The target is a DUF4810 domain-containing protein from an uncultured Duncaniella species.

Target sequence: MKHLTTKIVAVSCLVFLTASCMPTTKTLYSWGDYEKASYEYTKDPSDKNTQKLHKCFDQMESKQKGTRKTVPPGICAEKAYLLVKQGKTDEALAMLDKEIKLYPESKPFIEKIKKQITQ

Starting minibinder sequence: MRDILRKLRRRDSYPSAELYSKIVLVLLAVRFGVVDPEVIDQIEEAADEIERVYPDNEDLRELARELREFAEELRRELA

Here is the predicted structure of the unmutated complex.
Amino acid sequence: MKHLTTKIVAVSCLVFLTASCMPTTKTLYSWGDYEKASYEYTKDPSDKNTQKLHKCFDQMESKQKGTRKTVPPGICAEKAYLLVKQGKTDEALAMLDKEIKLYPESKPFIEKIKKQITQ
Amino acid sequence: MRDILRKLRRRDSYPSAELYSKIVLVLLAVRFGVVDPEVIDQIEEAADEIERVYPDNEDLRELARELREFAEELRRELA
């Protein structure tokens, strides 16, 4: 459909032609270097790449620049995953609780995750 | 399933924030090893909701198709 091709390119032009699906000049969330850091960690989970990914999560938590002014949904849970892999279960549980606080709709899934990592 | 979550964050279009959050969290539950019929049903329900709410968004319809393919894969593994 025209949104597949035109939303990549014609942000401003589509406003005057259709019921607008104009991308804002500012996204809901700022991701920083998340895609690169996550990809590098997936390819090579070295200590270096683990720390780069942690720094990326920390920046999304503390310096969020998106219009919602909060960490994107799922990022606290992803940080918890990384913490579990590092053997830091108590810190992972705290991050999972933060995910529920920020996104209450996550609670059913997070409670299942908490059961999984404490068994 | 390693790439659906990362691809979701790179898409040109997103569903509503609540639906997006739900999709992310159900996929993360699977990454943690939480795979049961309820989780699989939630993946399919999310795909159905995308198509219902965004029927003309080809990017989101592709996401829905990917979610259904993943749910199908999980059902085969669970059986």

All structures and effects on binding described here are computed rather than measured.

## Mutant 1: R2D/F32V

Binder R2, in helix 1, has no steady partner, whereas F32, in helix 2, rests against target A80, Y81, I113 and I117. R2D/F32V is predicted to impair binding, so the starting design remains the current lead. No reliable complex emerges. Valine may be too small for this hydrophobic patch, but the two swaps cannot be separated.

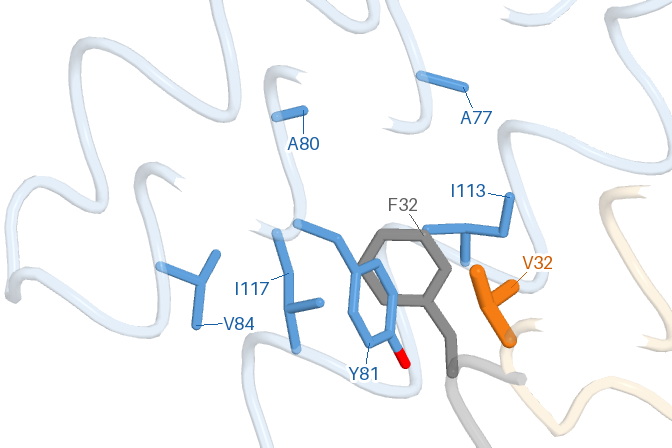
F32V near target A80, Y81, I113 and I117, with the old side chain gray, the new one orange and target residues blue. These views use one predicted model apiece and draw its polar contacts as dashes; only those that persist from model to model count as bonds in the text.

## Mutant 2: D56N

Binder D56 lies in a loop and makes no lasting contact with the target. The D56N variant is expected to roughly match the affinity of the current lead, which stays in place. Asparagine finds no partner either, suggesting that this charge matters little.

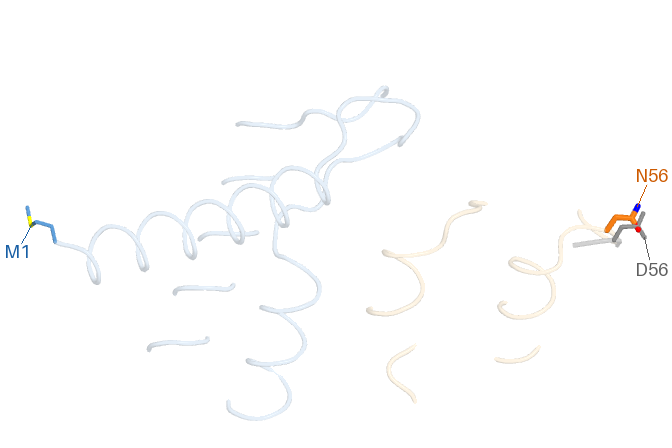
D56N, shown with target M1.

## Mutant 3: R9F

In helix 1, binder R9 touches target W31, Y34 and I75, hydrogen-bonds to Y34 and the P73 backbone, and forms a salt bridge with E78. With R9F, the modelled hold on the target loosens, and the swap is dropped. The binder cannot be placed with confidence, perhaps because phenylalanine offers packing without arginine's polar bonds.

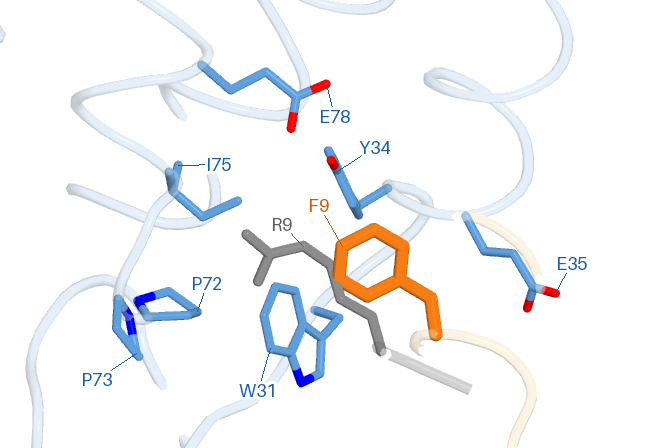
R9F among target W31, Y34, P73, I75 and E78.

## Mutant 4: R10L/E18Y

Binder R10 forms a salt bridge from a loop to target E35, and binder E18, in helix 2, leans on target E105. The R10L/E18Y variant is predicted to bind worse and is set aside. Its bound position is uncertain. Losing the charge pair is a plausible cause, although tyrosine could also contribute.

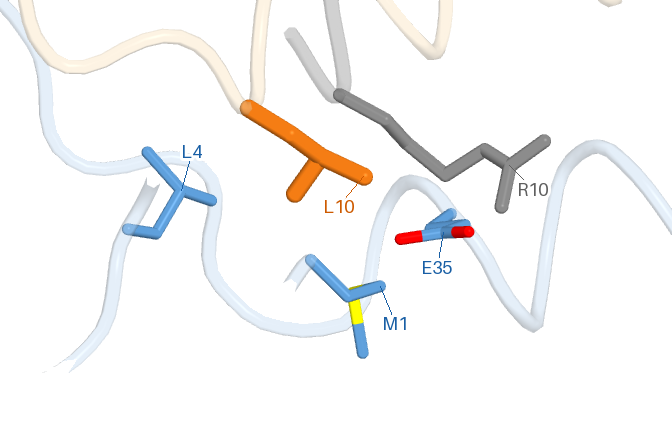
R10L with target M1, L4 and E35.

## Mutant 5: R9K

This swap keeps a positive charge where binder R9 meets target W31, Y34 and E78. In the prediction, R9K leaves the binder attached less tightly, and arginine stays. Again there is no dependable complex. Since neither phenylalanine nor lysine substitutes, the site probably favors arginine's flat, charged group with its several hydrogen-bond donors.

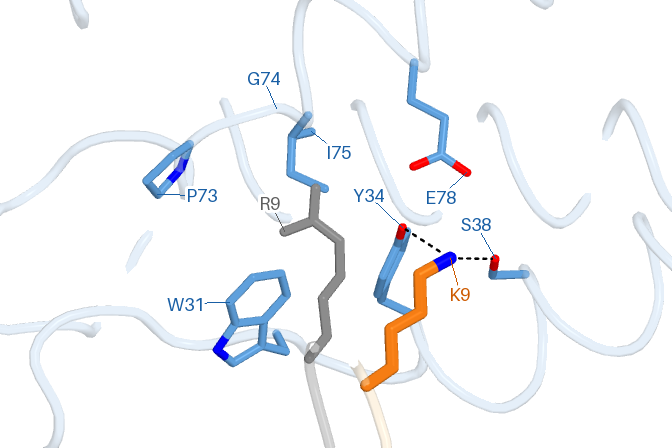
R9K among target W31, Y34, P73 and E78.

## Mutant 6: R6Q/S13L

Binder R6, in helix 1, pairs with the charge of target E35, while binder S13, in a loop, has no steady partner. R6Q/S13L hardly moves predicted binding and is not adopted. The binder shifts: its Q6 hydrogen-bonds to target S38, its Y14 reaches target Y29, and its L13 stays free. These contacts may offset the lost salt bridge.

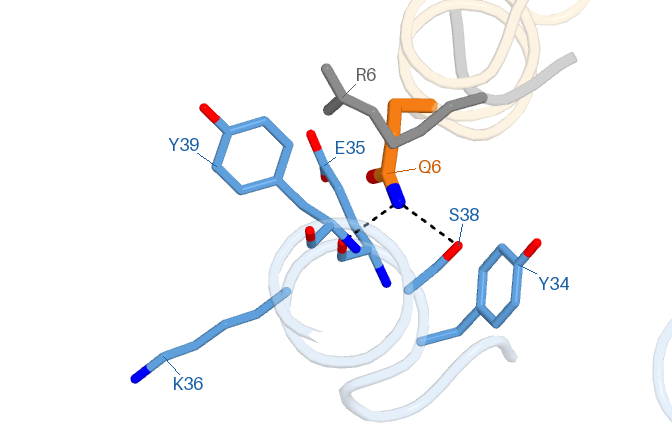
R6Q beside target E35, S38 and Y39.

## Mutant 7: L25A

Binder L25, in helix 2, lies against target E99, S106, F109 and I110. The L25A variant is expected to gain affinity and becomes the current lead. Alanine touches only target S106 and F109. Binder S21 now reaches target Y103, while binder V34 leaves target I113. A smaller side chain may let the helix seat more comfortably.

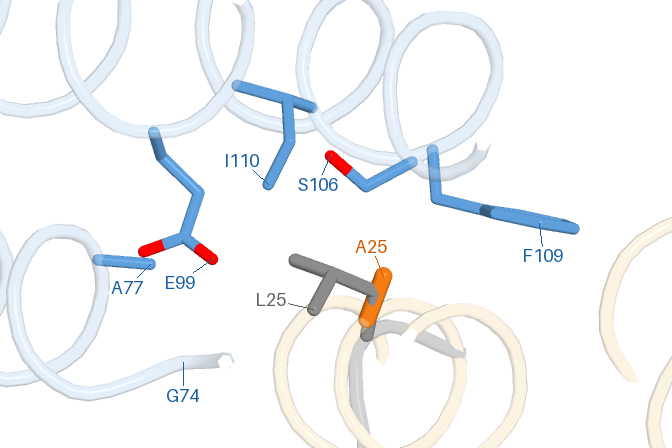
L25A facing target E99, S106, F109 and I110.

## Mutant 8: E18S/A25R

Both swaps fall in binder helix 2, where E18 touches target E105 and the new A25 meets target S106 and F109. With E18S/A25R, the computed hold loosens sharply, and neither is kept. Serine has no steady contact, while arginine lies along target E105, S106 and F109 and hydrogen-bonds to the E105 backbone. Among other changes, binder S21 leaves target Y103 and binder R6 loses its salt bridge. Arginine's bulk may disturb the fit, though this pair cannot establish that.

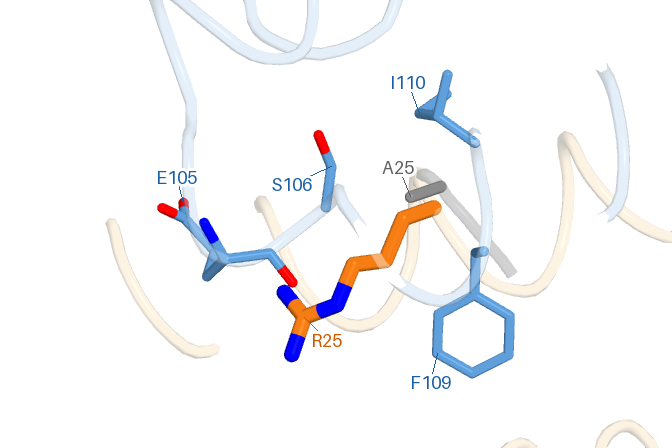
A25R with target E105, S106, F109 and I110.

## Mutant 9: S21M

Binder S21, in helix 2, sits against target P73, Y103 and E105, hydrogen-bonding to the last. The S21M variant binds worse in the prediction, so serine stays. Methionine keeps target P73 and Y103 but loses E105 altogether, which may account for the decline.

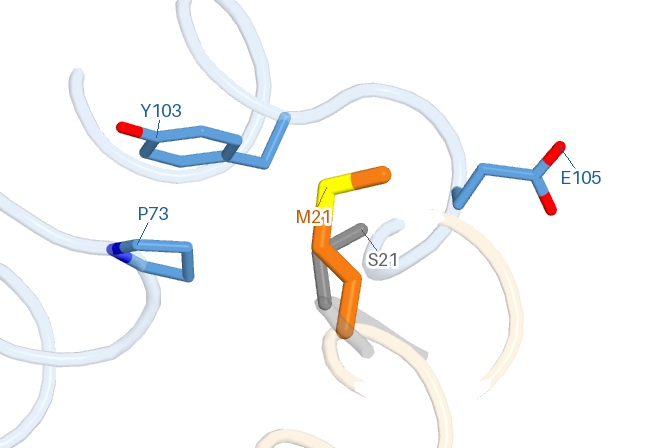
S21M beside target P73, Y103 and E105.

## Mutant 10: A25E

Here an acid replaces the binder methyl group that meets target S106 and F109. A25E is predicted to leave the binder much less tightly bound and is discarded. Glutamate retains both neighbors but also presses against target E99, and binder E18 and V39 lose target E105 and K112, respectively. Repulsion between the acids probably compounds the cost of added bulk.

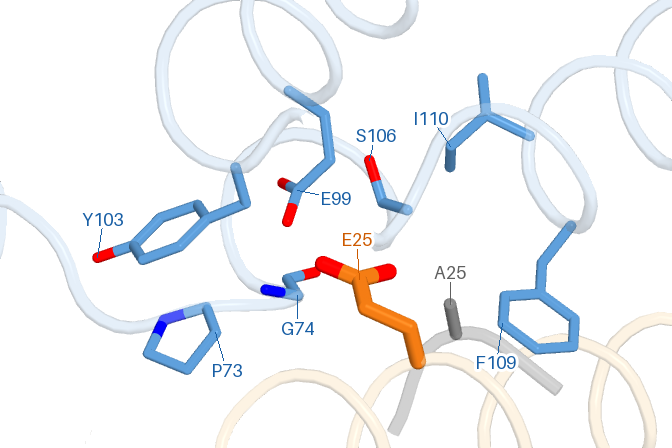
A25E near target E99, S106 and F109.

## Mutant 11: E18Y/A25G

Binder E18 contacts target E105, and binder A25 contacts target S106 and F109. E18Y/A25G impairs modelled binding, leaving the current lead unchanged. Tyrosine still meets target E105, and binder S21 gains a backbone hydrogen bond to target S106, but glycine only grazes alanine's partners. Glycine may sacrifice packing and helix stability, although E18Y is never tested alone.

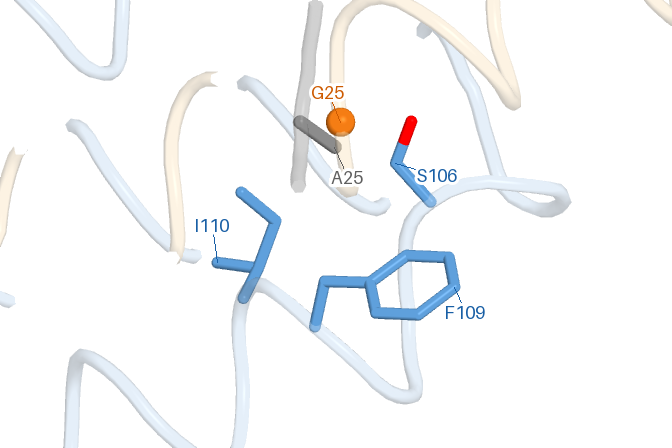
A25G opposite target S106, F109 and I110.

## Mutant 12: L28M/Q42Y

Binder L28, in helix 2, touches target G74 and E78, and binder Q42, in helix 3, touches target F109. The L28M/Q42Y variant gains predicted affinity, and both swaps join L25A in the current lead. Methionine exchanges target G74 for A77 while keeping E78, tyrosine rests on target F109, and binder S21 adds a backbone hydrogen bond to target S106. Methionine's flexibility, the pairing of aromatic rings or both could be responsible.

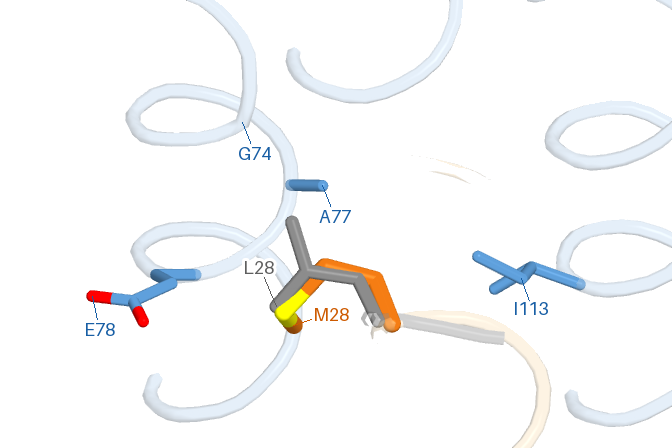
L28M among target G74, A77, E78 and I113.

## Mutant 13: S21H

Binder S21 now touches target P73, Y103 and E105, with hydrogen bonds to E105 and, through the backbone, S106. With S21H, the modelled hold is essentially unchanged, and serine is retained. Histidine reproduces all these contacts, which suggests room for a larger polar residue.

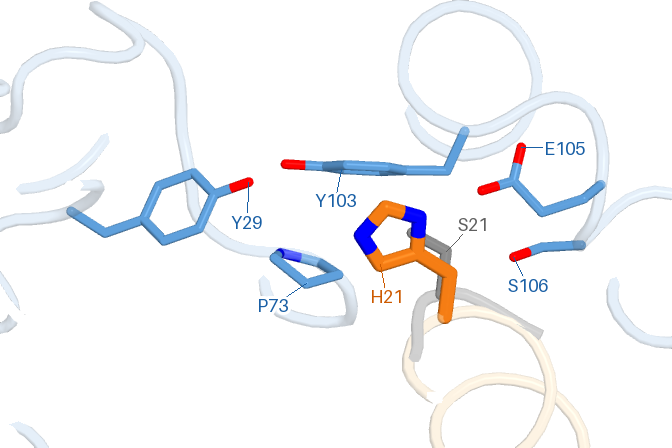
S21H with target P73, Y103, E105 and S106.

## Mutant 14: E38D

Binder E38, in helix 3, lies alongside target K112 and forms a salt bridge with it. The E38D variant is predicted to bind about equally and is not carried forward. The shorter aspartate loses the packing but keeps the bridge, so side-chain length seems to matter little.

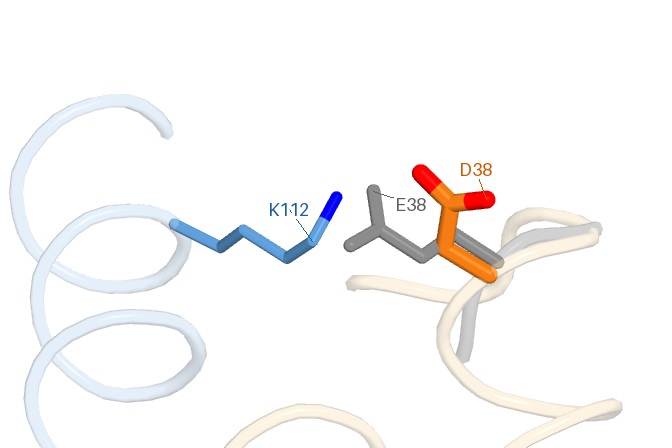
E38D beside target K112.

## Mutant 15: A25R

Arginine now replaces binder A25, against target S106 and F109, with no accompanying swap. A25R is expected to leave binding far weaker, and alanine stays. Arginine meets target E105 and S106 but not F109. The binder shifts, its E18 and S21 both lose packing against target E105, and S21 also leaves target Y103. This swap alone thus suffices for a large loss, probably through crowding.

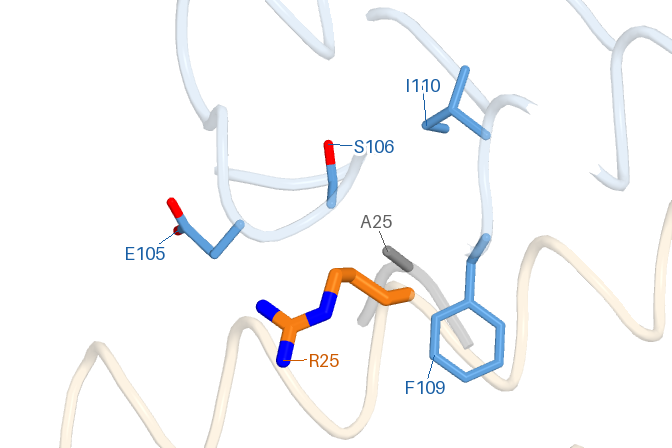
A25R facing target E105, S106, F109 and I110.

## Mutant 16: S21D

Binder S21 nestles against target P73, Y103 and E105 and hydrogen-bonds to E105 and S106. S21D makes little difference to computed binding, so the current lead stands. Aspartate preserves the packing but loses both hydrogen bonds and brings a like charge near target E105. Those bonds therefore appear dispensable. Packing against E105, which methionine alone loses, may matter more.

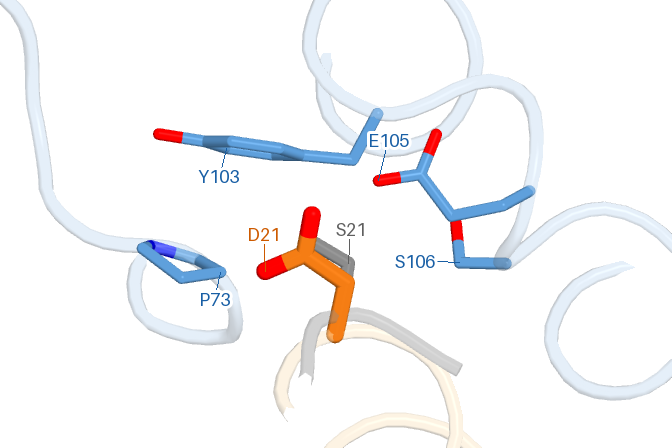
S21D near target P73, Y103, E105 and S106.

## Mutant 17: S13E

Binder S13 occupies a loop without steadily touching the target. The S13E variant is expected to gain affinity and becomes the current lead. Glutamate has no steady partner either. Binder D12 now meets target L28, while binder R9 loses its hydrogen bond to target P73 and its salt bridge to target E78. The loop may rearrange, but the contacts do not clearly explain the gain.

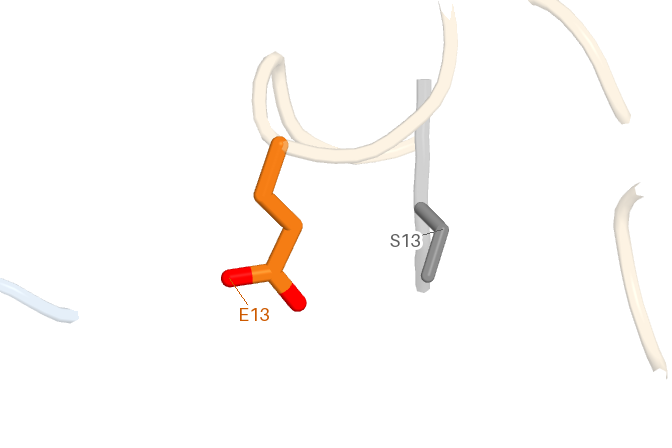
S13E, with the old binder laid onto the new pose and no target residue near enough to draw.

## What the predictions favor

The best design overall carries S13E/L25A/L28M/Q42Y. It forms a confidently modelled interface and is predicted to bind far better than the start.

Final sequence: MRDILRKLRRRDEYPSAELYSKIVAVLMAVRFGVVDPEVIDYIEEAADEIERVYPDNEDLRELARELREFAEELRRELA

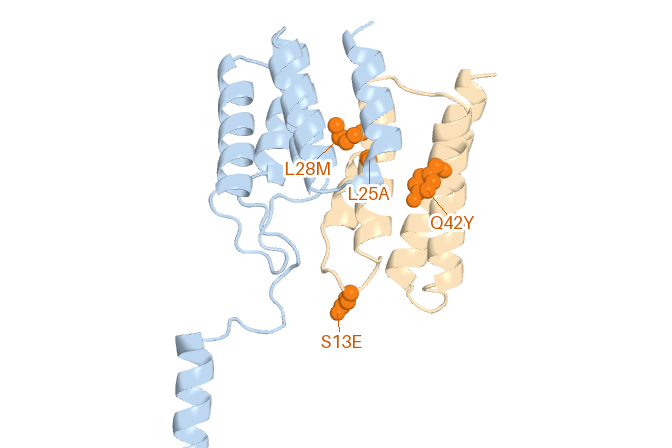
The final complex, with the target pale blue, the binder pale orange and the side chains that differ from the start as orange spheres.

The predictions favor a binder helix lying close against the target surface around S106 and F109. Binder position 25 prefers alanine: leucine does less well, arginine and glutamate do far worse, and glycine, tested only with E18Y, is suspect. Position 21 accepts serine, histidine or aspartate, all of which pack against target P73, Y103 and E105, but disfavors methionine. Binder M28 and Y42 are favored as a pair, meeting target A77 and F109, respectively. Binder F32 covers the hydrophobic patch around target Y81 and I113 and is probably best kept large, though that evidence comes from a double swap.

Charged residues flank this core. Binder position 9 favors arginine over lysine or phenylalanine against target W31 and Y34, even though its salt bridge ends up with target E35 rather than E78. Binder R31 pairs with target E78, and either acid at binder position 38 suits target K112. Glutamate is favored at binder position 13, apparently indirectly. Above all, the predictions argue against replacing binder R9 or placing a long, charged side chain at position 25.